How does a small protein hold on to a surface that offers backbone hydrogen bonds along a strand, greasy side chains on a neighboring helix, and charges around the rim? That is the problem posed by this site on the ferric uptake regulation protein of Paracoccus aestuarii. All structures and effects described here come from computation, not from experiment.

Target sequence: MTHEIDDIEAQLRAKGVQVTRQRLAIVNVLRLAGDHPTADEILSRAKLEDESISQATVYRTLAALEKVGAVLKNDFDGAGARFELADRAHHDHLIDLDTGEVIEFHSELIESLQAQIAAELGYEIEWHRLELYARKRPGG

Starting minibinder: MEEIEVVVRLPDDSASVRAVLRMRLRPLRGGRRISKKTLQRARALFEAFLRALAELVRRLLERRRS

Co-folded model of the target and the binder:
Amino acid sequence: MTHEIDDIEAQLRAKGVQVTRQRLAIVNVLRLAGDHPTADEILSRAKLEDESISQATVYRTLAALEKVGAVLKNDFDGAGARFELADRAHHDHLIDLDTGEVIEFHSELIESLQAQIAAELGYEIEWHRLELYARKRPGG
Amino acid sequence: MEEIEVVVRLPDDSASVRAVLRMRLRPLRGGRRISKKTLQRARALFEAFLRALAELVRRLLERRRS
Repeated sequence: MTHEIDDIEAQLRAKGVQVTRQRLAIVNVLRLAGDHPTADEILSRAKLEDESISQATVYRTLAALEKVGAVLKNDFDGAGARFELADRAHHDHLIDLDTGEVIEFHSELIESLQAQIAAELGYEIEWHRLELYARKRPGG
Repeated sequence: MEEIEVVVRLPDDSASVRAVLRMRLRPLRGGRRISKKTLQRARALFEAFLRALAELVRRLLERRRS
């Protein structure tokens, strides 16, 4: 645990992020999360580690981390943003806009089609992230 | 970084989907010529991509109901 935190601290500093003890606590919440928490959920969990952490500190930290690509933001129109560290294994997300649930998925067919389209246009995909935002229709 | 946003409706109108694809692309070496057939193939693949996306959404939403 401590050694993994030291690695993350060094990576953040290399990306130009000002690192504080409170910011590391917020990062550790994300590192241990298996559920793509919202900013409010991150705040609640971070306060368990350091009760002096403020809402403003969480939002500023998440913004700084997103700016340098250390955190991925899954933005929902009207449903709220969810967060995860960018260094996790590749996967894509479906966001159910009616419930706010985030469903992880991986589809070989979709990835193959993406790669084939890129190749036809003269490109290779180095990495990608696909986010699907779905809302059910009343009649369905 | 490239970002593409597409809105897709399922054929039975049971859901609407907004797809956001973020990616980093690297040019292939060896000079790819963009011909009419290349664009036609790319269009067909994109249509297949949209169909696969719709089916995936249907399956994932059905699993949540079960």

The binder lays a strand alongside target residues 124 to 135 and rests its helix against the target helix spanning L109 to L121. Residues numbered up to 66 here are the binder's, and all higher numbers are the target's. Each variant is built on, and compared with, the best design so far, called the incumbent.

We begin with L56→T/L60→I/E62→D in the binder's helix. L56 touches target F105 and I110, L60 touches L94 and F105, and E62 has no lasting contact. The variant shows improved predicted binding and becomes the incumbent. T56 keeps only F105, while I60 adds I103, and V57 replaces L61 against L94. The branched isoleucine may fit this hydrophobic patch better, though no mutation is tested alone.

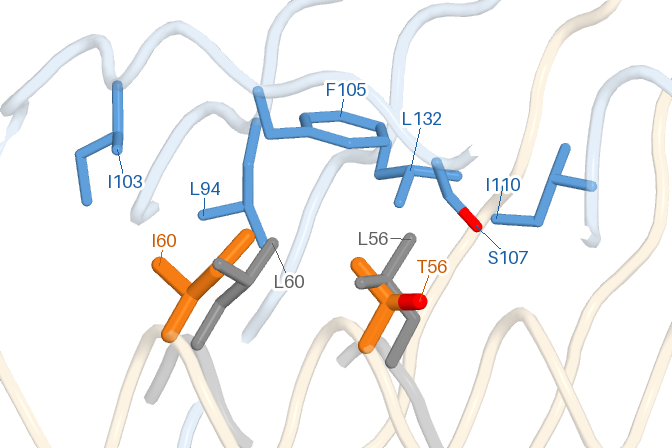
L60→I and L56→T near target L94, I103, F105 and I110, with old side chains gray, new ones orange and target residues blue. Dashes in these pictures mark polar contacts in a single prediction; the text follows the consensus of the predictions, so the two can differ.

M23→F/R24→E alters the binder's strand, where M23 lies against target H128 and R24 pairs its backbone with E126 and W127. The predicted consequence is preserved binding, so the incumbent stays. F23 still meets H128, and E24 keeps the pairing while adding a hydrogen bond to W127. Backbone bonds need no particular side chain, which may explain why a charge reversal is tolerated.

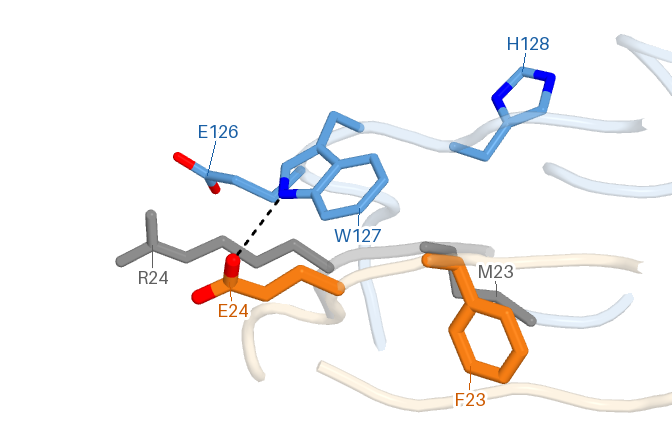
R24→E and M23→F by target E126, W127 and H128, with the old binder overlaid on the new pose.

In S14→F/L53→K, loop residue S14 starts with a backbone bond to target R137, and helix residue L53 with contacts to I110 and L132. The pair is predicted to be strongly affinity-reducing. Neither new residue holds the target, and the backbone bond from S16 to R135 disappears. A charged lysine probably suits the hydrophobic patch poorly, but F14 may share the blame.

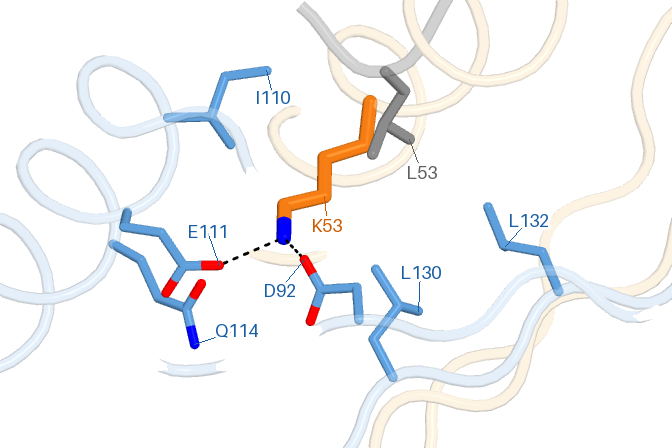
L53→K amid target residues including I110, L130 and L132.

V17→I/R32→I changes a strand residue touching target L132 and a loop residue that contacts G122 and forms a salt bridge with E120. For modelled binding, the pair is neutral. I17 only grazes Y133 and A134, while I32 lies against G122 and Y123. The lost contacts may be dispensable, or offset by a new salt bridge from R22 to E131.

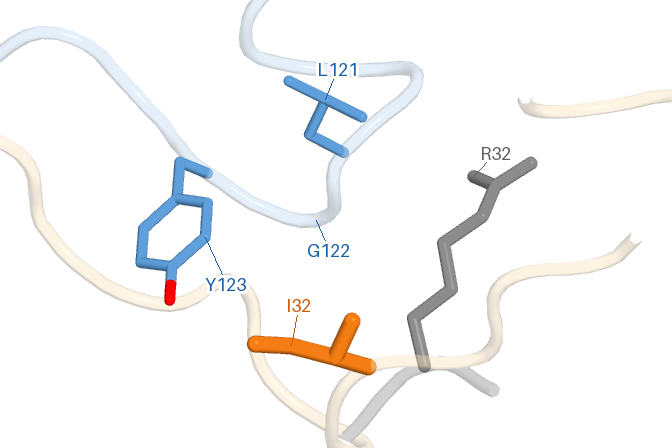
R32→I beside target L121, G122 and Y123, with the old binder superimposed on the new pose.

R9→Y/R18→G/R41→Q removes arginines from a loop, the strand and the helix. R9 has no persistent partner, R18 bonds to the backbone of target Y133 and leans on that residue, and R41 forms a salt bridge with E120. The variant shows reduced predicted binding. Y9 finds no partner, Q41 touches E120 without the bridge, and G18 retains only the backbone bond. Glycine may loosen the strand, although its share is uncertain.

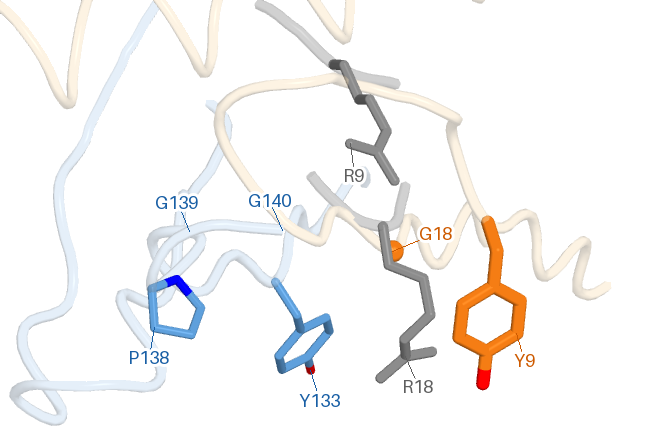
R18→G and R9→Y with target Y133, P138, G139 and G140.

R24→Q/A42→F/F46→Y revisits the strand position paired with target E126 and W127. It also enlarges helix residues A42, which scarcely reaches E120 and L121, and F46, which touches I117. The computed result is preserved binding. Q24 maintains the pairing, F42 meets I117, A118 and L121, and Y46 hydrogen-bonds to Q114. Meanwhile R41 loses E120 and L45 loses Q116, so gains and losses may cancel.

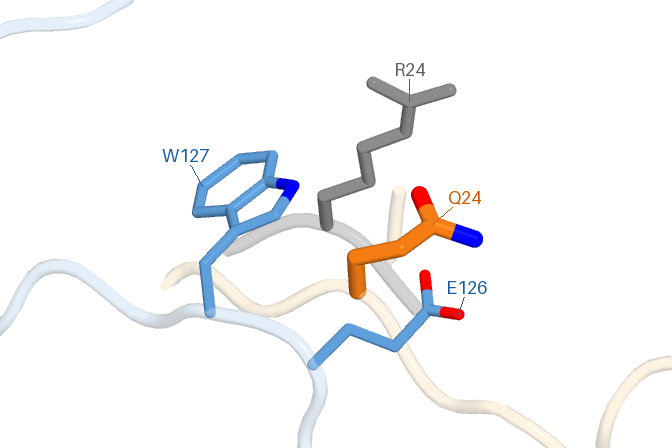
R24→Q at target E126 and W127, with the old binder laid over the new pose.

R41→F alone replaces the helix arginine bridged to target E120. It is predicted to be strongly affinity-reducing. F41 contacts L121 instead, and strand residues V17, V20 and R26 lose side-chain contacts. The previous variant gave up the same salt bridge without net cost, so the likelier cause is a bulky ring shifting how the binder sits.

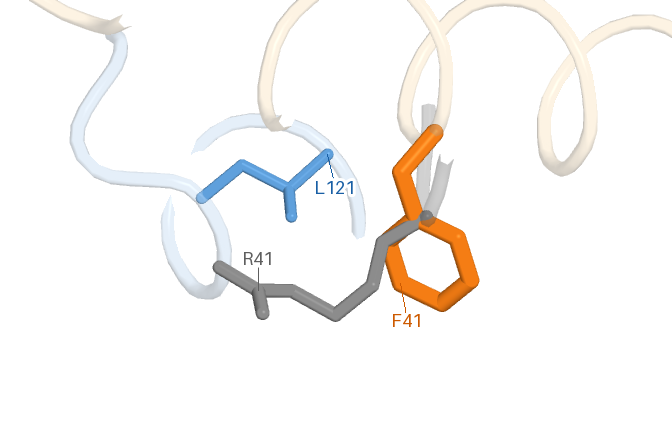
R41→F next to target L121, with the old binder overlaid on the new pose.

F49→W enlarges a helix residue that touches target I110, L113, Q114 and I117. For predicted binding, it is beneficial, and this variant becomes the incumbent. W49 rests on L113 and Q114 and hydrogen-bonds to Q114, while R22 gains a salt bridge with E131. Tryptophan plausibly suits this partly polar spot because it combines a broad ring with an NH donor that phenylalanine lacks.

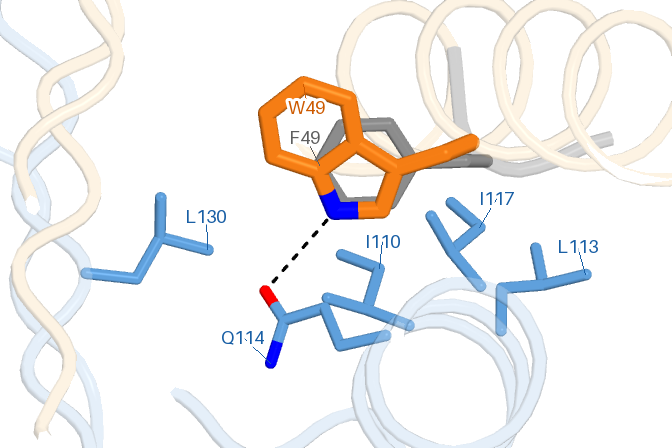
F49→W among target I110, L113, Q114, I117 and L130.

R24→N shortens the strand residue that lies along target E126 and W127. The variant shows unchanged binding in the model. N24 keeps the backbone bonds and the W127 contact, and hydrogen-bonds to E126. With glutamate and glutamine also tolerated, this position appears to contribute mainly through its backbone.

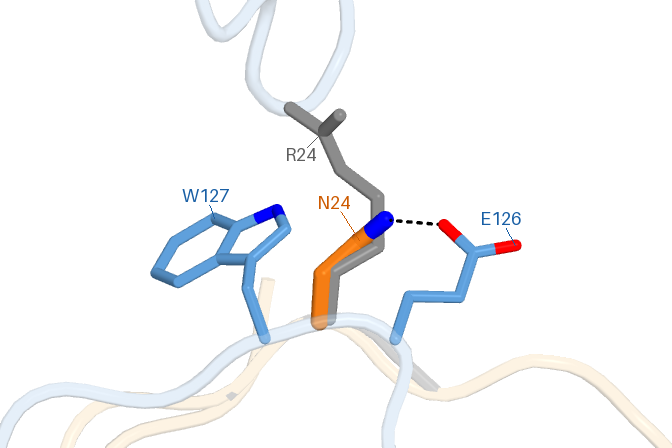
R24→N alongside target E126 and W127.

R41→S puts a small polar residue in place of the arginine paired with target E120. The expected consequence is preserved binding. S41 hardly reaches E120, and W49 picks up I117. The salt bridge thus seems dispensable, which supports the idea that phenylalanine's cost here came from its ring.

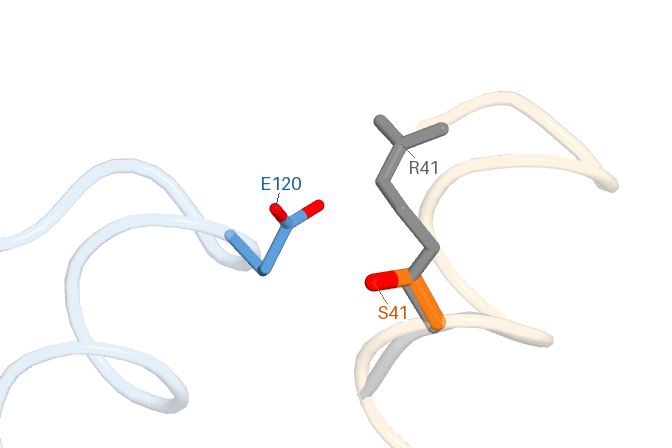
R41→S opposite target E120.

L45→F changes a helix residue resting against target Q116 and I117. It is predicted to be affinity-neutral. F45 keeps both partners and adds E120, but T38 loses E120 and R22 loses its bridge to E131. There seems to be room for a ring, with no net reward.

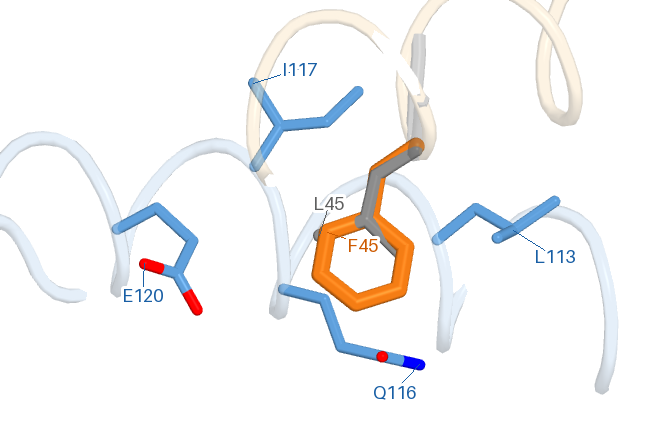
L45→F near target L113, Q116, I117 and E120, with the old binder superimposed on the new pose.

In L28→R/K37→R/T38→A, loop residue L28 bonds to the backbone of target G122 and touches Y123. In the helix, K37 has no regular partner and T38 touches E120. For computed binding, the set is neutral. R28 keeps the backbone bond and extends to A119 and E124, R37 remains free, and A38 nearly loses E120. This rim appears to accept varied side chains.

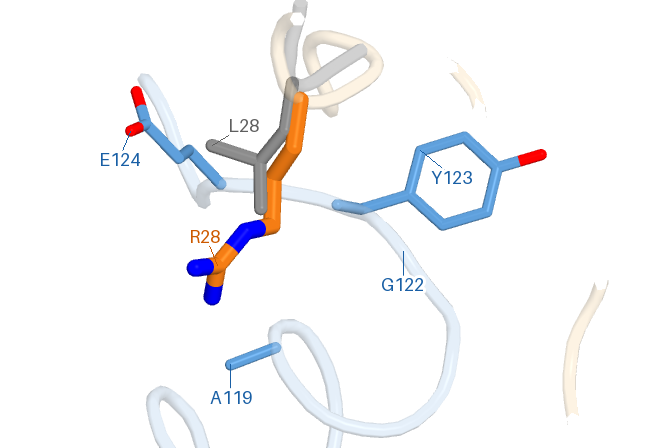
L28→R by target A119, G122, Y123 and E124, with the old binder laid over the new pose.

R18→I/A48→R/R64→L alters the strand and the helix. In the incumbent, R18 lies on target Y133 and forms a salt bridge with D77, A48 touches L113, and R64 bridges to E101 while touching I103. The variant shows greatly reduced predicted binding. I18 keeps only its backbone bond, R48 and L64 make no lasting contact, and D13 loses its bridge to R137. Any of these losses could contribute.

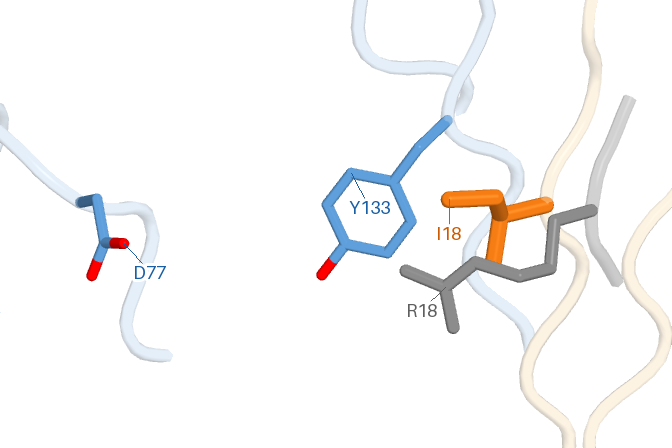
R18→I with target D77 and Y133.

R18→K makes a conservative change to the strand residue that meets target D77 and Y133. The modelled consequence is preserved binding. K18 loses the D77 bridge but still lies against Y133, which neither glycine nor isoleucine managed. A long side chain reaching the tyrosine may therefore matter more than the bridge, though those earlier variants carried other mutations.

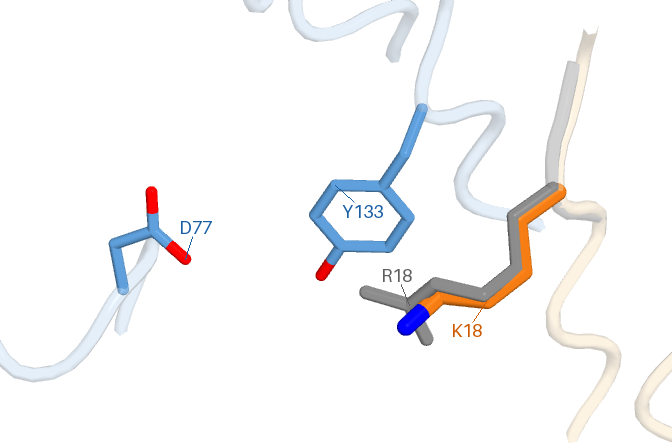
R18→K with target D77 and Y133.

M1→S/R9→P changes the N-terminal residue, which touches target W127, and a loop arginine that in the incumbent sits near the like-charged R137. The pair is predicted to be affinity-enhancing and yields the new incumbent. S1 still touches W127, P9 makes no contact, and D13 adds close contact with R137 to its salt bridge. Proline may relieve repulsion or stiffen the loop, but its effect cannot be separated from the serine's.

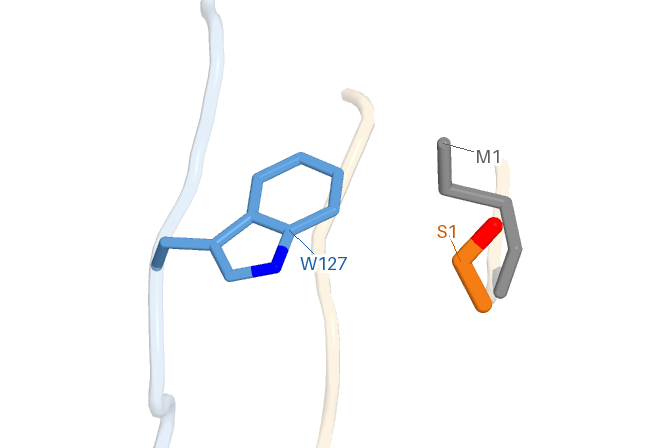
M1→S beside target W127.

A19→L/P27→A/R32→Y involves strand residue A19, which just brushes target L130 to L132, strand residue P27 on Y123, and loop residue R32 on G122. For predicted binding, the set is detrimental. L19 gains L130 and L132 and A27 keeps Y123, but Y32 loses contact, as do D13 with R137 and L21 with Q114. Added bulk under the strand may displace its neighbors, though the contacts identify no single cause.

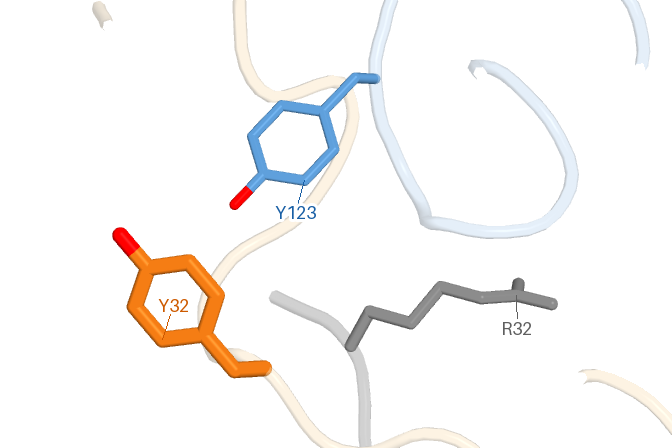
R32→Y near target Y123, with the old binder overlaid on the new pose.

In S14→D/V17→Y/R64→N, loop residue S14 has its backbone bond to target R137, strand residue V17 now skims Y133 and A134, and helix residue R64 engages E101 and I103. The variant shows sharply reduced binding in the model. D14 forms a salt bridge with R137, but the backbone bond and D13's bridge both go. Y17 reaches L132, while N64 keeps I103 without E101. Positions 14 and 64 have each now changed in two costly variants, which suggests that they matter without isolating either.

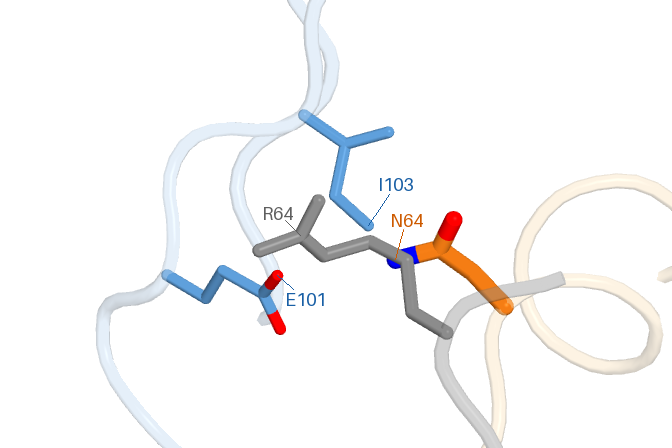
R64→N by target E101 and I103.

L45→F/W49→S changes the helix residue on target Q116 and I117 along with the tryptophan that contacts L113 and Q114. The predicted consequence is greatly weakened binding. F45 moves onto L113 and I117, S49 barely reaches L113, and the distant D13 and S14 lose R137. Since L45→F alone was neutral on an earlier incumbent, removing the large ring at 49 is the probable cause.

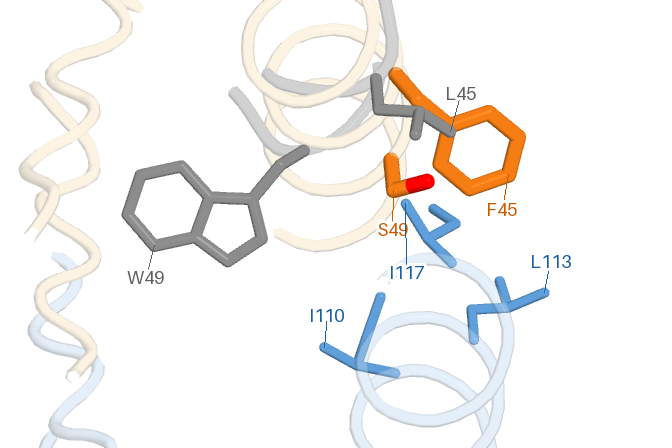
L45→F and W49→S near target I110, L113 and I117, with the old binder superimposed on the new pose.

The best design overall carries M1→S/R9→P/F49→W/L56→T/L60→I/E62→D. Its predicted binding is far better than that of the start, and its interface is modelled with confidence.

Final sequence: SEEIEVVVPLPDDSASVRAVLRMRLRPLRGGRRISKKTLQRARALFEAWLRALAETVRRILDRRRS

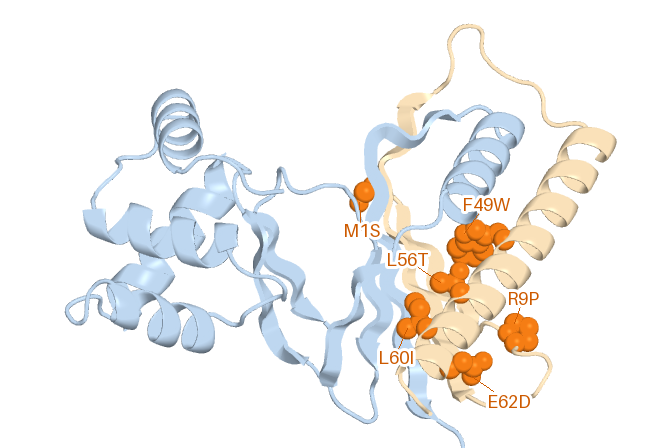
The whole final complex, with the target pale blue, the binder pale orange and side chains that differ from the start as orange spheres.

For this target, the predictions favor a binder whose backbone pairs along E124 to R135, with bonds to G122 and R137 at either end. Along that strand, position 24 accepts varied polar residues, while 18 seems to prefer a long arginine or lysine against Y133. On the binder's helix, the clearest preference is a large aromatic at 49, best of those tried a tryptophan that can hydrogen-bond to Q114. Hydrophobic residues at 53, 57 and 60 cover target I110, L132, L94, I103 and F105.

With less certainty, the predictions favor keeping D13 and S14 at R137, keeping R64 at E101, and using proline at 9 together with serine at 1. They argue against phenylalanine at 41 and a small residue at 49 and, more tentatively, against charge at 53 or glycine at 18. The salt bridges to E120 and D77 appear optional, and extra contacts around the rim do not by themselves improve predicted binding.